# Substitutions in a nanobody against Bifidobacterium CTP synthase

Target, CTP synthase from Bifidobacterium (possibly one domain): MVTSYHQARGIIADLYAGHCVTSPEGYENAEHFFVPVDHPPALGFDDDCVRLVDKVTGKIIPVHVFPFDDAGKANIERLRAMDTVYDTTSDTEYLDLLKRYHAKYGEDYFAGNPVYGLKEQQIKADIRQALHEQDQG

Starting nanobody, numbered sequentially along the chain: EVQLVESGGGLVQPGGSLRLSCVGSGRGVIFLAMGWYRQAPGQEPEFLARITYDGDIAYADSVKGRFTISRDLAKSTVYLQMDYLKPEDTAVYYCNAAIKGQRVPAWGQGTQVTVSS

Predicted complex (target, then binder):
Amino acid sequence: MVTSYHQARGIIADLYAGHCVTSPEGYENAEHFFVPVDHPPALGFDDDCVRLVDKVTGKIIPVHVFPFDDAGKANIERLRAMDTVYDTTSDTEYLDLLKRYHAKYGEDYFAGNPVYGLKEQQIKADIRQALHEQDQG
Amino acid sequence: EVQLVESGGGLVQPGGSLRLSCVGSGRGVIFLAMGWYRQAPGQEPEFLARITYDGDIAYADSVKGRFTISRDLAKSTVYLQMDYLKPEDTAVYYCNAAIKGQRVPAWGQGTQVTVSS
């Protein structure tokens, strides 16, 4: 069973053999975790698939997001309805920055942002810049 | 609001060439990757090509050697050069883009490509 978002991050990291950066901010519903990643290698013909982690089985479920058919439309709606979840094992300042970014922009920082190869301190600095923080740098 | 606009589709004879363009726009929008997909009537959508902000390129095996993706970062534009076109390439061609801060990619409305005598 996958009982935490931290466990789901591990499963997705293993899928990419460590060739990705997983987000400490992700999404969940009753059945699944969605772990945003940066820089995943291509896995085949369906590179546009979102990969969910099933909470009961731990299996990875590919979900396409092509919006011009009924399945893709439904999948996009389900993904957009998922609740935000955080990896509570992460650095407290980092989580605070991610939460504030989400509150300001309505999307998680890791959705499409290029963090591969960056150290945590650089990612924090990029988030601070995006928040236009004058009191904290 | 993000917009992606495809152009360059049309009718072409077998063996011919077309160059598709996709221009991205939006206030404050940063495009992290752009790609091309197609869908023929009654078929599942098919990934064709993708280029990332750092220049990583991937192609579907079905189009390697015939299609070439390229970009102009200053114009937020991605191109798909399609050579040696076959009737099987007839489809609606879609551009998509990964956008900073967004959970799902943005998609264009599509451009029709028809390869026929």

All structures and effects on binding described here were computed, not measured in a laboratory.

## 1. R103H + V104G

The R103H + V104G variant was predicted to be a far worse binder than the parent sequence, initially the starting nanobody. In the binder's CDR3 loop, Arg103 had rested against target Tyr27 and Phe34 and hydrogen-bonded to the Leu79 backbone, while Val104 grazed target Leu79 and Arg80. The candidate could not be placed reliably, so its contacts were unknown.

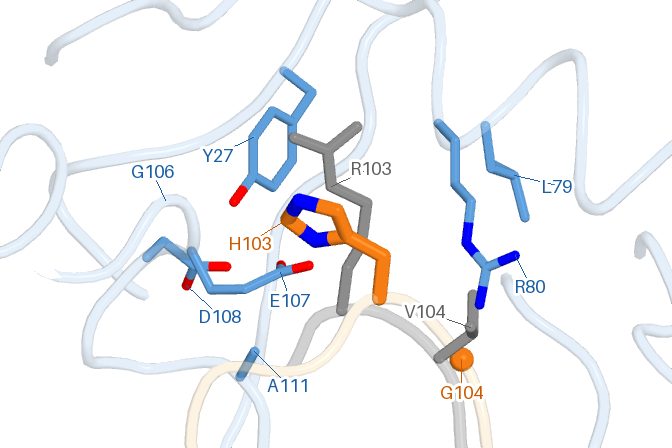
R103H + V104G overlaid on the parent pose near target Tyr27, Leu79 and Arg80, with old side chains gray, new ones orange and target residues blue. Throughout, dashed lines are the polar contacts of just the one model drawn; the text counts only contacts that most of the models share.

## 2. Y53R + G101L

For Y53R + G101L, modelled binding deteriorated. Binder Tyr53, in CDR2, had lacked a steady contact, but Gly101 in CDR3 had shared a backbone hydrogen bond with target Ala111. Leucine may have crowded that close approach, though no dependable pose emerged.

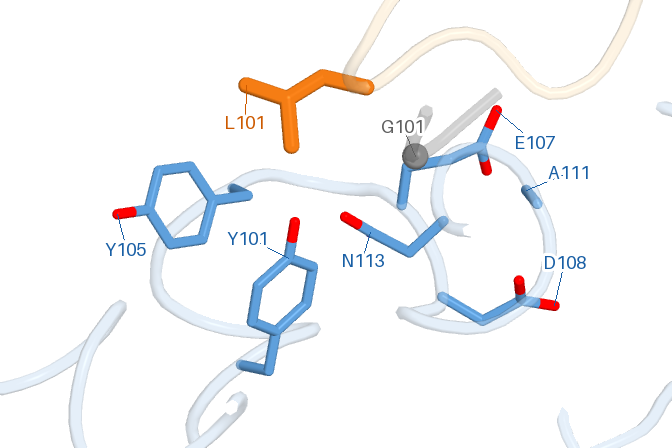
G101L near target Glu107, Ala111 and Asn113.

## 3. D54S + R103G

D54S + R103G was expected to weaken binding greatly. Binder Asp54, in CDR2, had no consistent partner. Glycine at 103 removed the side chain that met target Phe34 and may have loosened the loop, but the candidate's placement was uncertain.

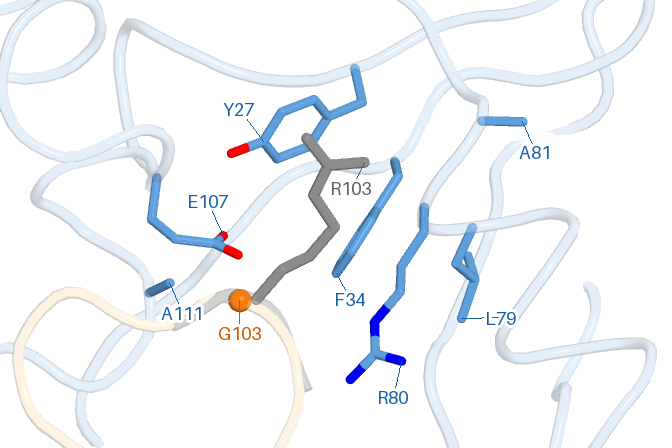
R103G overlaid on the parent pose beside target Tyr27, Phe34 and Leu79.

## 4. D54Q + Q102S

The D54Q + Q102S variant was a much poorer predicted binder than the parent sequence. Binder Gln102, in CDR3, had only brushed target Glu107 and Ala111, and Asp54 had no stable contact. These sparse contacts did not explain the loss, and no reliable pose emerged.

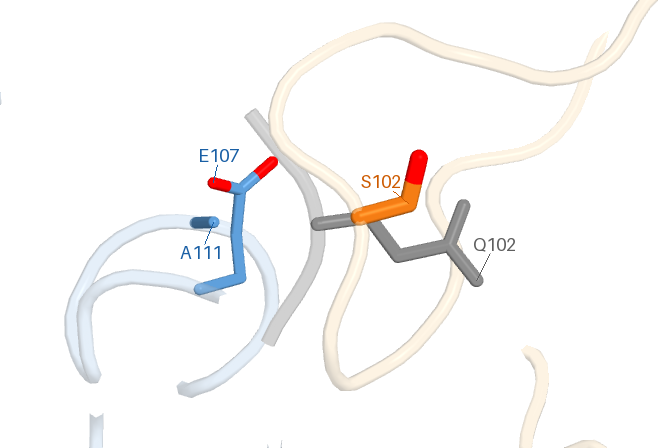
Q102S beside target Glu107 and Ala111.

## 5. D54H + R103V

With D54H + R103V, computed binding fell sharply. Valine at binder position 103 could not reproduce arginine's hydrogen bond to the target Leu79 backbone, and its branched shape may have fitted poorly. The complex was uncertain, and neither substitution's share was isolated.

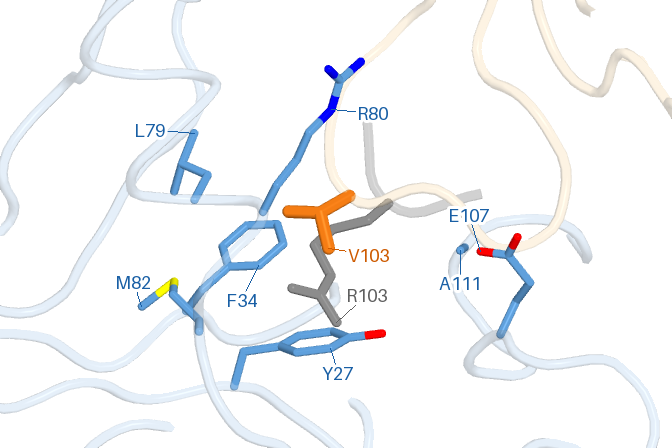
R103V among target Tyr27, Phe34 and Leu79.

## 6. L32K + P105N

L32K + P105N was expected to weaken binding substantially. Binder Leu32, in CDR1, had lain against target Gly112, and Pro105, in CDR3, against target Val65. Polar replacements plausibly suited this packing less well, although no trustworthy pose was available to check.

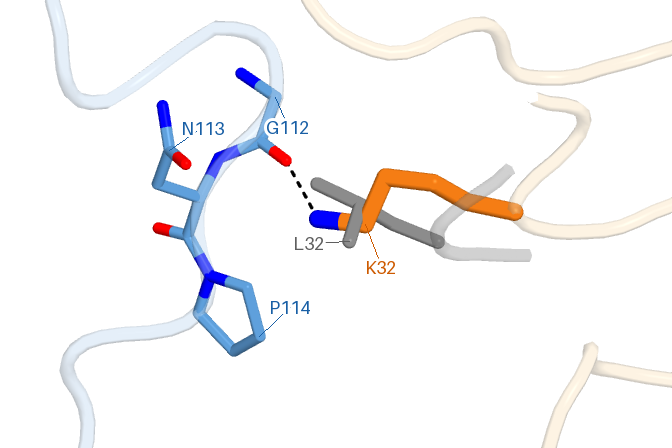
L32K near target Gly112, Asn113 and Pro114.

## 7. I57T + A98D

The I57T + A98D variant was predicted to bind better and became the parent sequence. Binder position 57, in CDR2, had no steady contact before or after, while the new Asp98 in CDR3 just reached target Pro40.

The nanobody shifted: its Leu32 met target Asp38, and its Arg103 gained packing against target Arg80 and a hydrogen bond to the Met82 backbone. Binder Lys100 left target Asn113. The benefit may therefore have come indirectly, through repositioning.

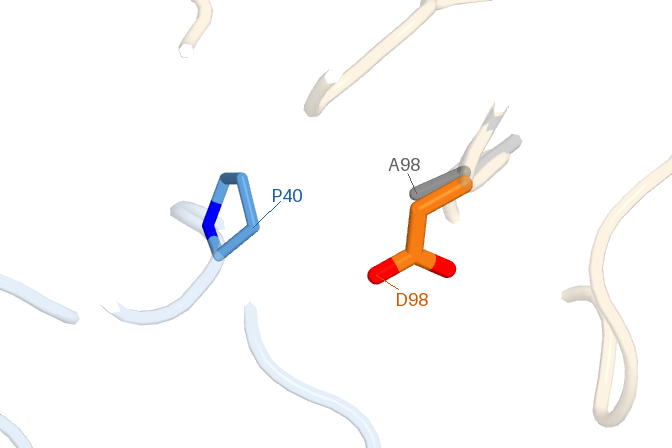
A98D near target Pro40, with the old binder overlaid on the new pose.

## 8. D98I + R103Y

For D98I + R103Y, predicted binding deteriorated severely. Binder Asp98 had only skimmed target Pro40, whereas Arg103 had hydrogen-bonded to the backbones of target Leu79, Arg80 and Met82. Tyrosine's rigid ring may have been hard to accommodate there, but the candidate had no dependable placement.

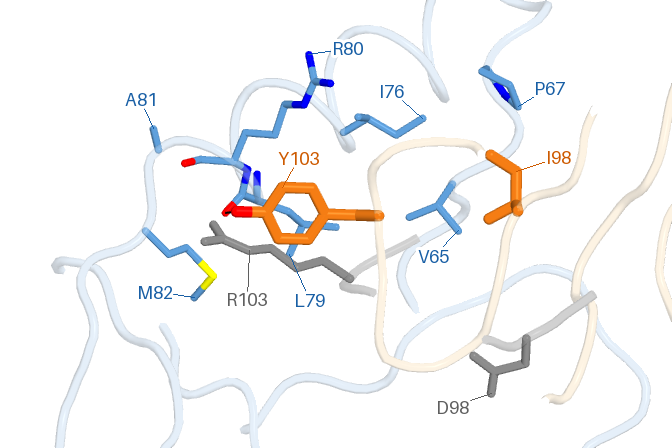
D98I + R103Y with target Val65, Leu79, Arg80 and Met82.

## 9. D54A + G101S

D54A + G101S was expected to weaken binding. In this parent, binder Asp54 touched and hydrogen-bonded to target His39, and alanine did neither. Binder Ser101 settled against target Ala111, but the pose moved and Arg103 lost its bond to target Met82. The lost polar contacts may have outweighed the added packing.

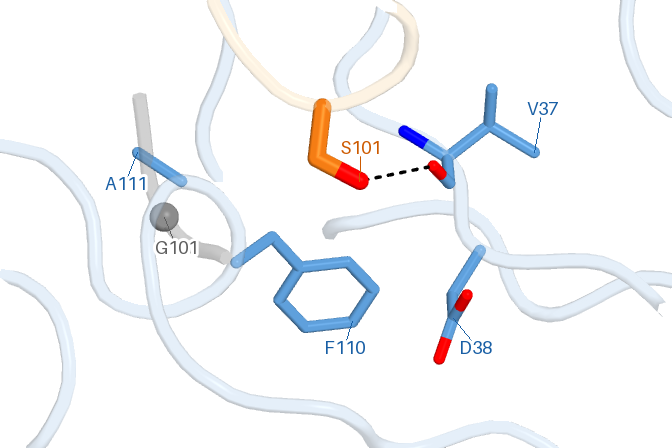
G101S near target Phe110 and Ala111, with the old binder overlaid on the new pose.

## 10. A58V + R103A

The A58V + R103A variant was a far better predicted binder and became the parent sequence, retaining I57T + A98D. In CDR2, binder Val58 reached target Asp47, where alanine had made no steady contact. Binder Ala103 gave up arginine's hydrogen bonds but nestled against the hydrophobic target residues Phe34 and Leu79.

In the binder's framework, Tyr37 switched its hydrogen bond from the backbone of target Asp47 to that of Asp48, which binder Phe47 now touched. A methyl group at 103 may have allowed a fit that glycine, valine and the rings did not. Those earlier candidates lacked Val58, however, so the credit belonged to the pair.

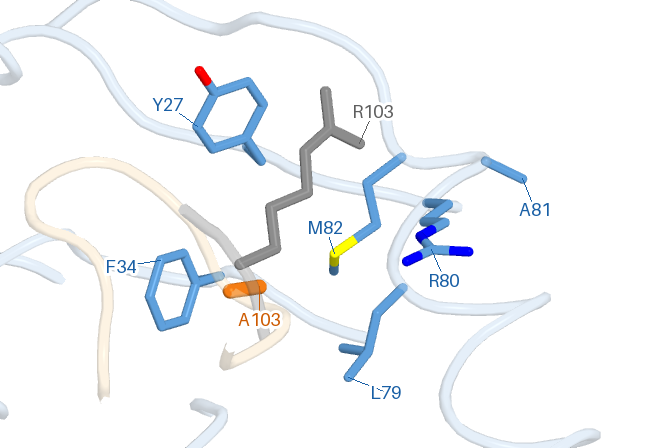
R103A beside target Tyr27, Phe34 and Leu79.

## 11. D56E + G101S

With D56E + G101S, modelled binding dropped steeply. Binder Asp56, in CDR2, had touched target Ala42 and hydrogen-bonded to its backbone. Glutamate kept the charge but lost both interactions, suggesting that length mattered. Binder Ser101 made only glancing contacts, and in the shifted pose Val58 left target Asp47.

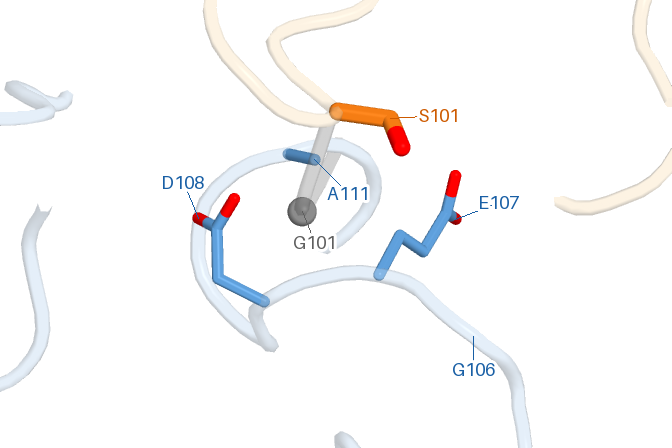
G101S near target Glu107, Asp108 and Ala111, with the old binder overlaid on the new pose.

## 12. I30Q + D56S

I30Q + D56S was expected to weaken binding greatly. Binder Ile30, in CDR1, had leaned on target Gly112, and glutamine lost that contact. Binder Ser56 lost hold of target Ala42, perhaps because it was too short. Hydrogen bonds from binder Asp54 to target His39 and binder Lys100 to target Phe110 also disappeared.

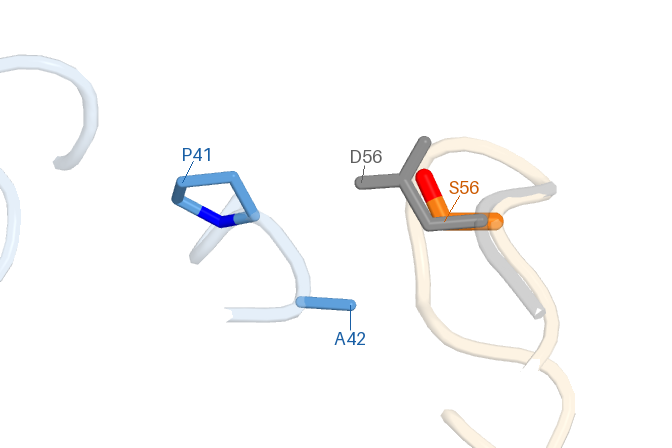
D56S beside target Pro41 and Ala42.

## 13. D98W + A103R

The D98W + A103R variant was predicted to bind worse than the parent sequence. Binder Asp98 had no steady partner by this stage, whereas tryptophan reached target Val50. Binder Arg103 recovered its bonds to the target backbone at Leu79, Arg80 and Met82. Yet the pose shifted, and binder Tyr53 lost its packing and Asp54 its hydrogen bond with target His39. Local gains apparently came at a cost elsewhere.

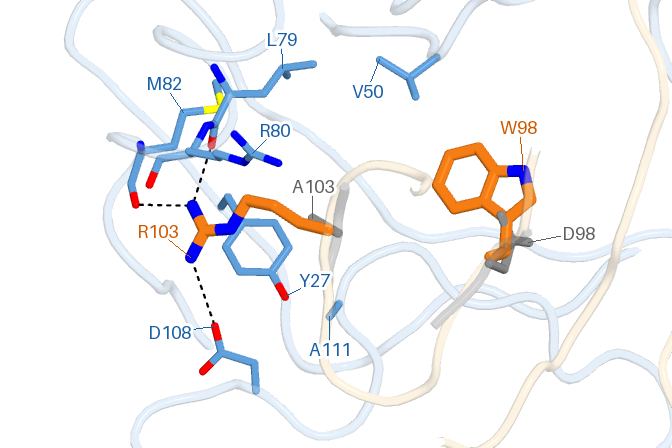
D98W + A103R near target Val50, Leu79 and Arg80, with the old binder overlaid on the new pose.

## 14. Y53V + V104I

For Y53V + V104I, computed binding deteriorated sharply. Valine at binder position 53 lost the contact that tyrosine had made with target His39, and neighboring Asp54 and Asp56 lost their hydrogen bonds. Binder Val104 had fitted against target Ile76, Leu79 and Arg80, while the larger isoleucine met Val65 and Ile76. Either disturbance could have contributed.

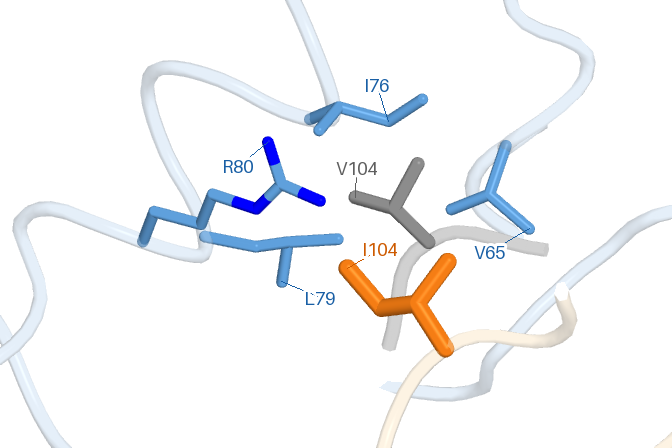
V104I among target Val65, Ile76, Leu79 and Arg80.

## 15. Q102H + A103R

Q102H + A103R was expected to weaken binding severely. Binder position 102 exchanged a faint contact with target Phe34 for one with Ala111. Binder Arg103 again bonded to the target backbone, but the nanobody moved, breaking the bonds from its Tyr37 and Arg50 to target Asp48 and Asp47. Both returns to arginine thus accompanied a displaced pose, suggesting that it was too large for this parent's arrangement.

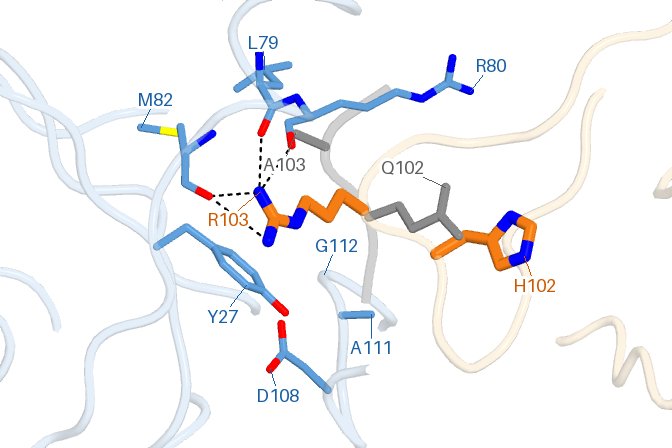
Q102H + A103R near target Tyr27, Leu79, Arg80 and Ala111.

## 16. G101S + V104G

The G101S + V104G variant was a far worse predicted binder than the parent sequence. Glycine at binder position 104 lost valine's packing against target Ile76, Leu79 and Arg80, while Ser101 only grazed target Asp108 and Ala111. The pose shifted, and binder Tyr37 and Phe47 lost interactions with target Asp48. Removing a hydrophobic support plausibly contributed.

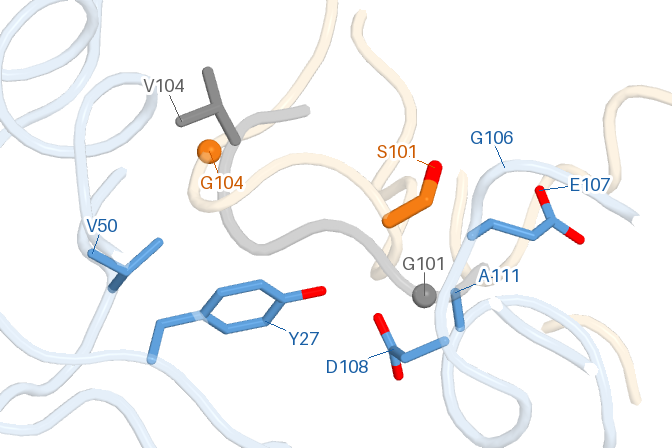
G101S + V104G near target Val50, Asp108 and Ala111, with the old binder overlaid on the new pose.

## What the predictions favored

The best design overall was candidate 10, predicted to bind far better than the start and modelled with a confident interface. It carried I57T + A58V + A98D + R103A.

Final sequence: EVQLVESGGGLVQPGGSLRLSCVGSGRGVIFLAMGWYRQAPGQEPEFLARITYDGDTVYADSVKGRFTISRDLAKSTVYLQMDYLKPEDTAVYYCNADIKGQAVPAWGQGTQVTVSS

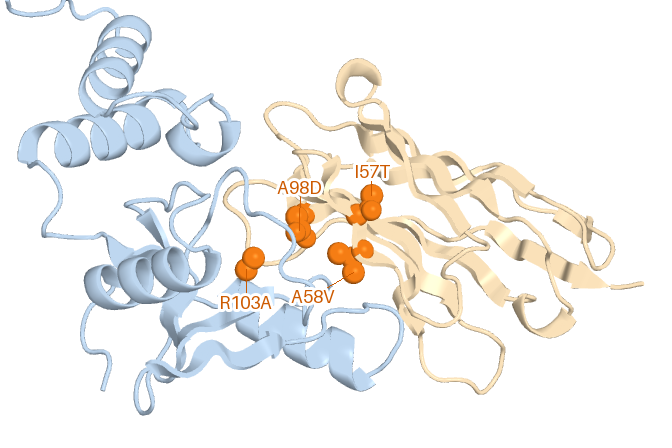
The final complex, with the target pale blue, the binder pale orange and the side chains changed by I57T + A58V + A98D + R103A as orange spheres.

The binder's framework supplied a largely aromatic base, never varied here: Tyr37, Tyr94 and Trp107 gathered around target Phe66. In CDR3, the predictions favored compact nonpolar side chains, with Ala103 against target Phe34 and Leu79, Val104 against the target's helical Ile76, Leu79 and Arg80, and Pro105 against target Val65. Binder Lys100 added a salt bridge to target Asp38, and Ile30 in CDR1 covered target Gly112.

In CDR2, they favored aromatic Tyr53 and hydrogen-bonding Asp54 at target His39, aspartate's reach from position 56 to target Ala42, and Val58 beside target Asp47. Because substitutions always came in pairs, these individual preferences remained inferences. The predictions argued against replacing binder Gly101, resizing Asp56 or Val104, or adding bulk at 103 that gained local hydrogen bonds at the expense of CDR2 and framework contacts.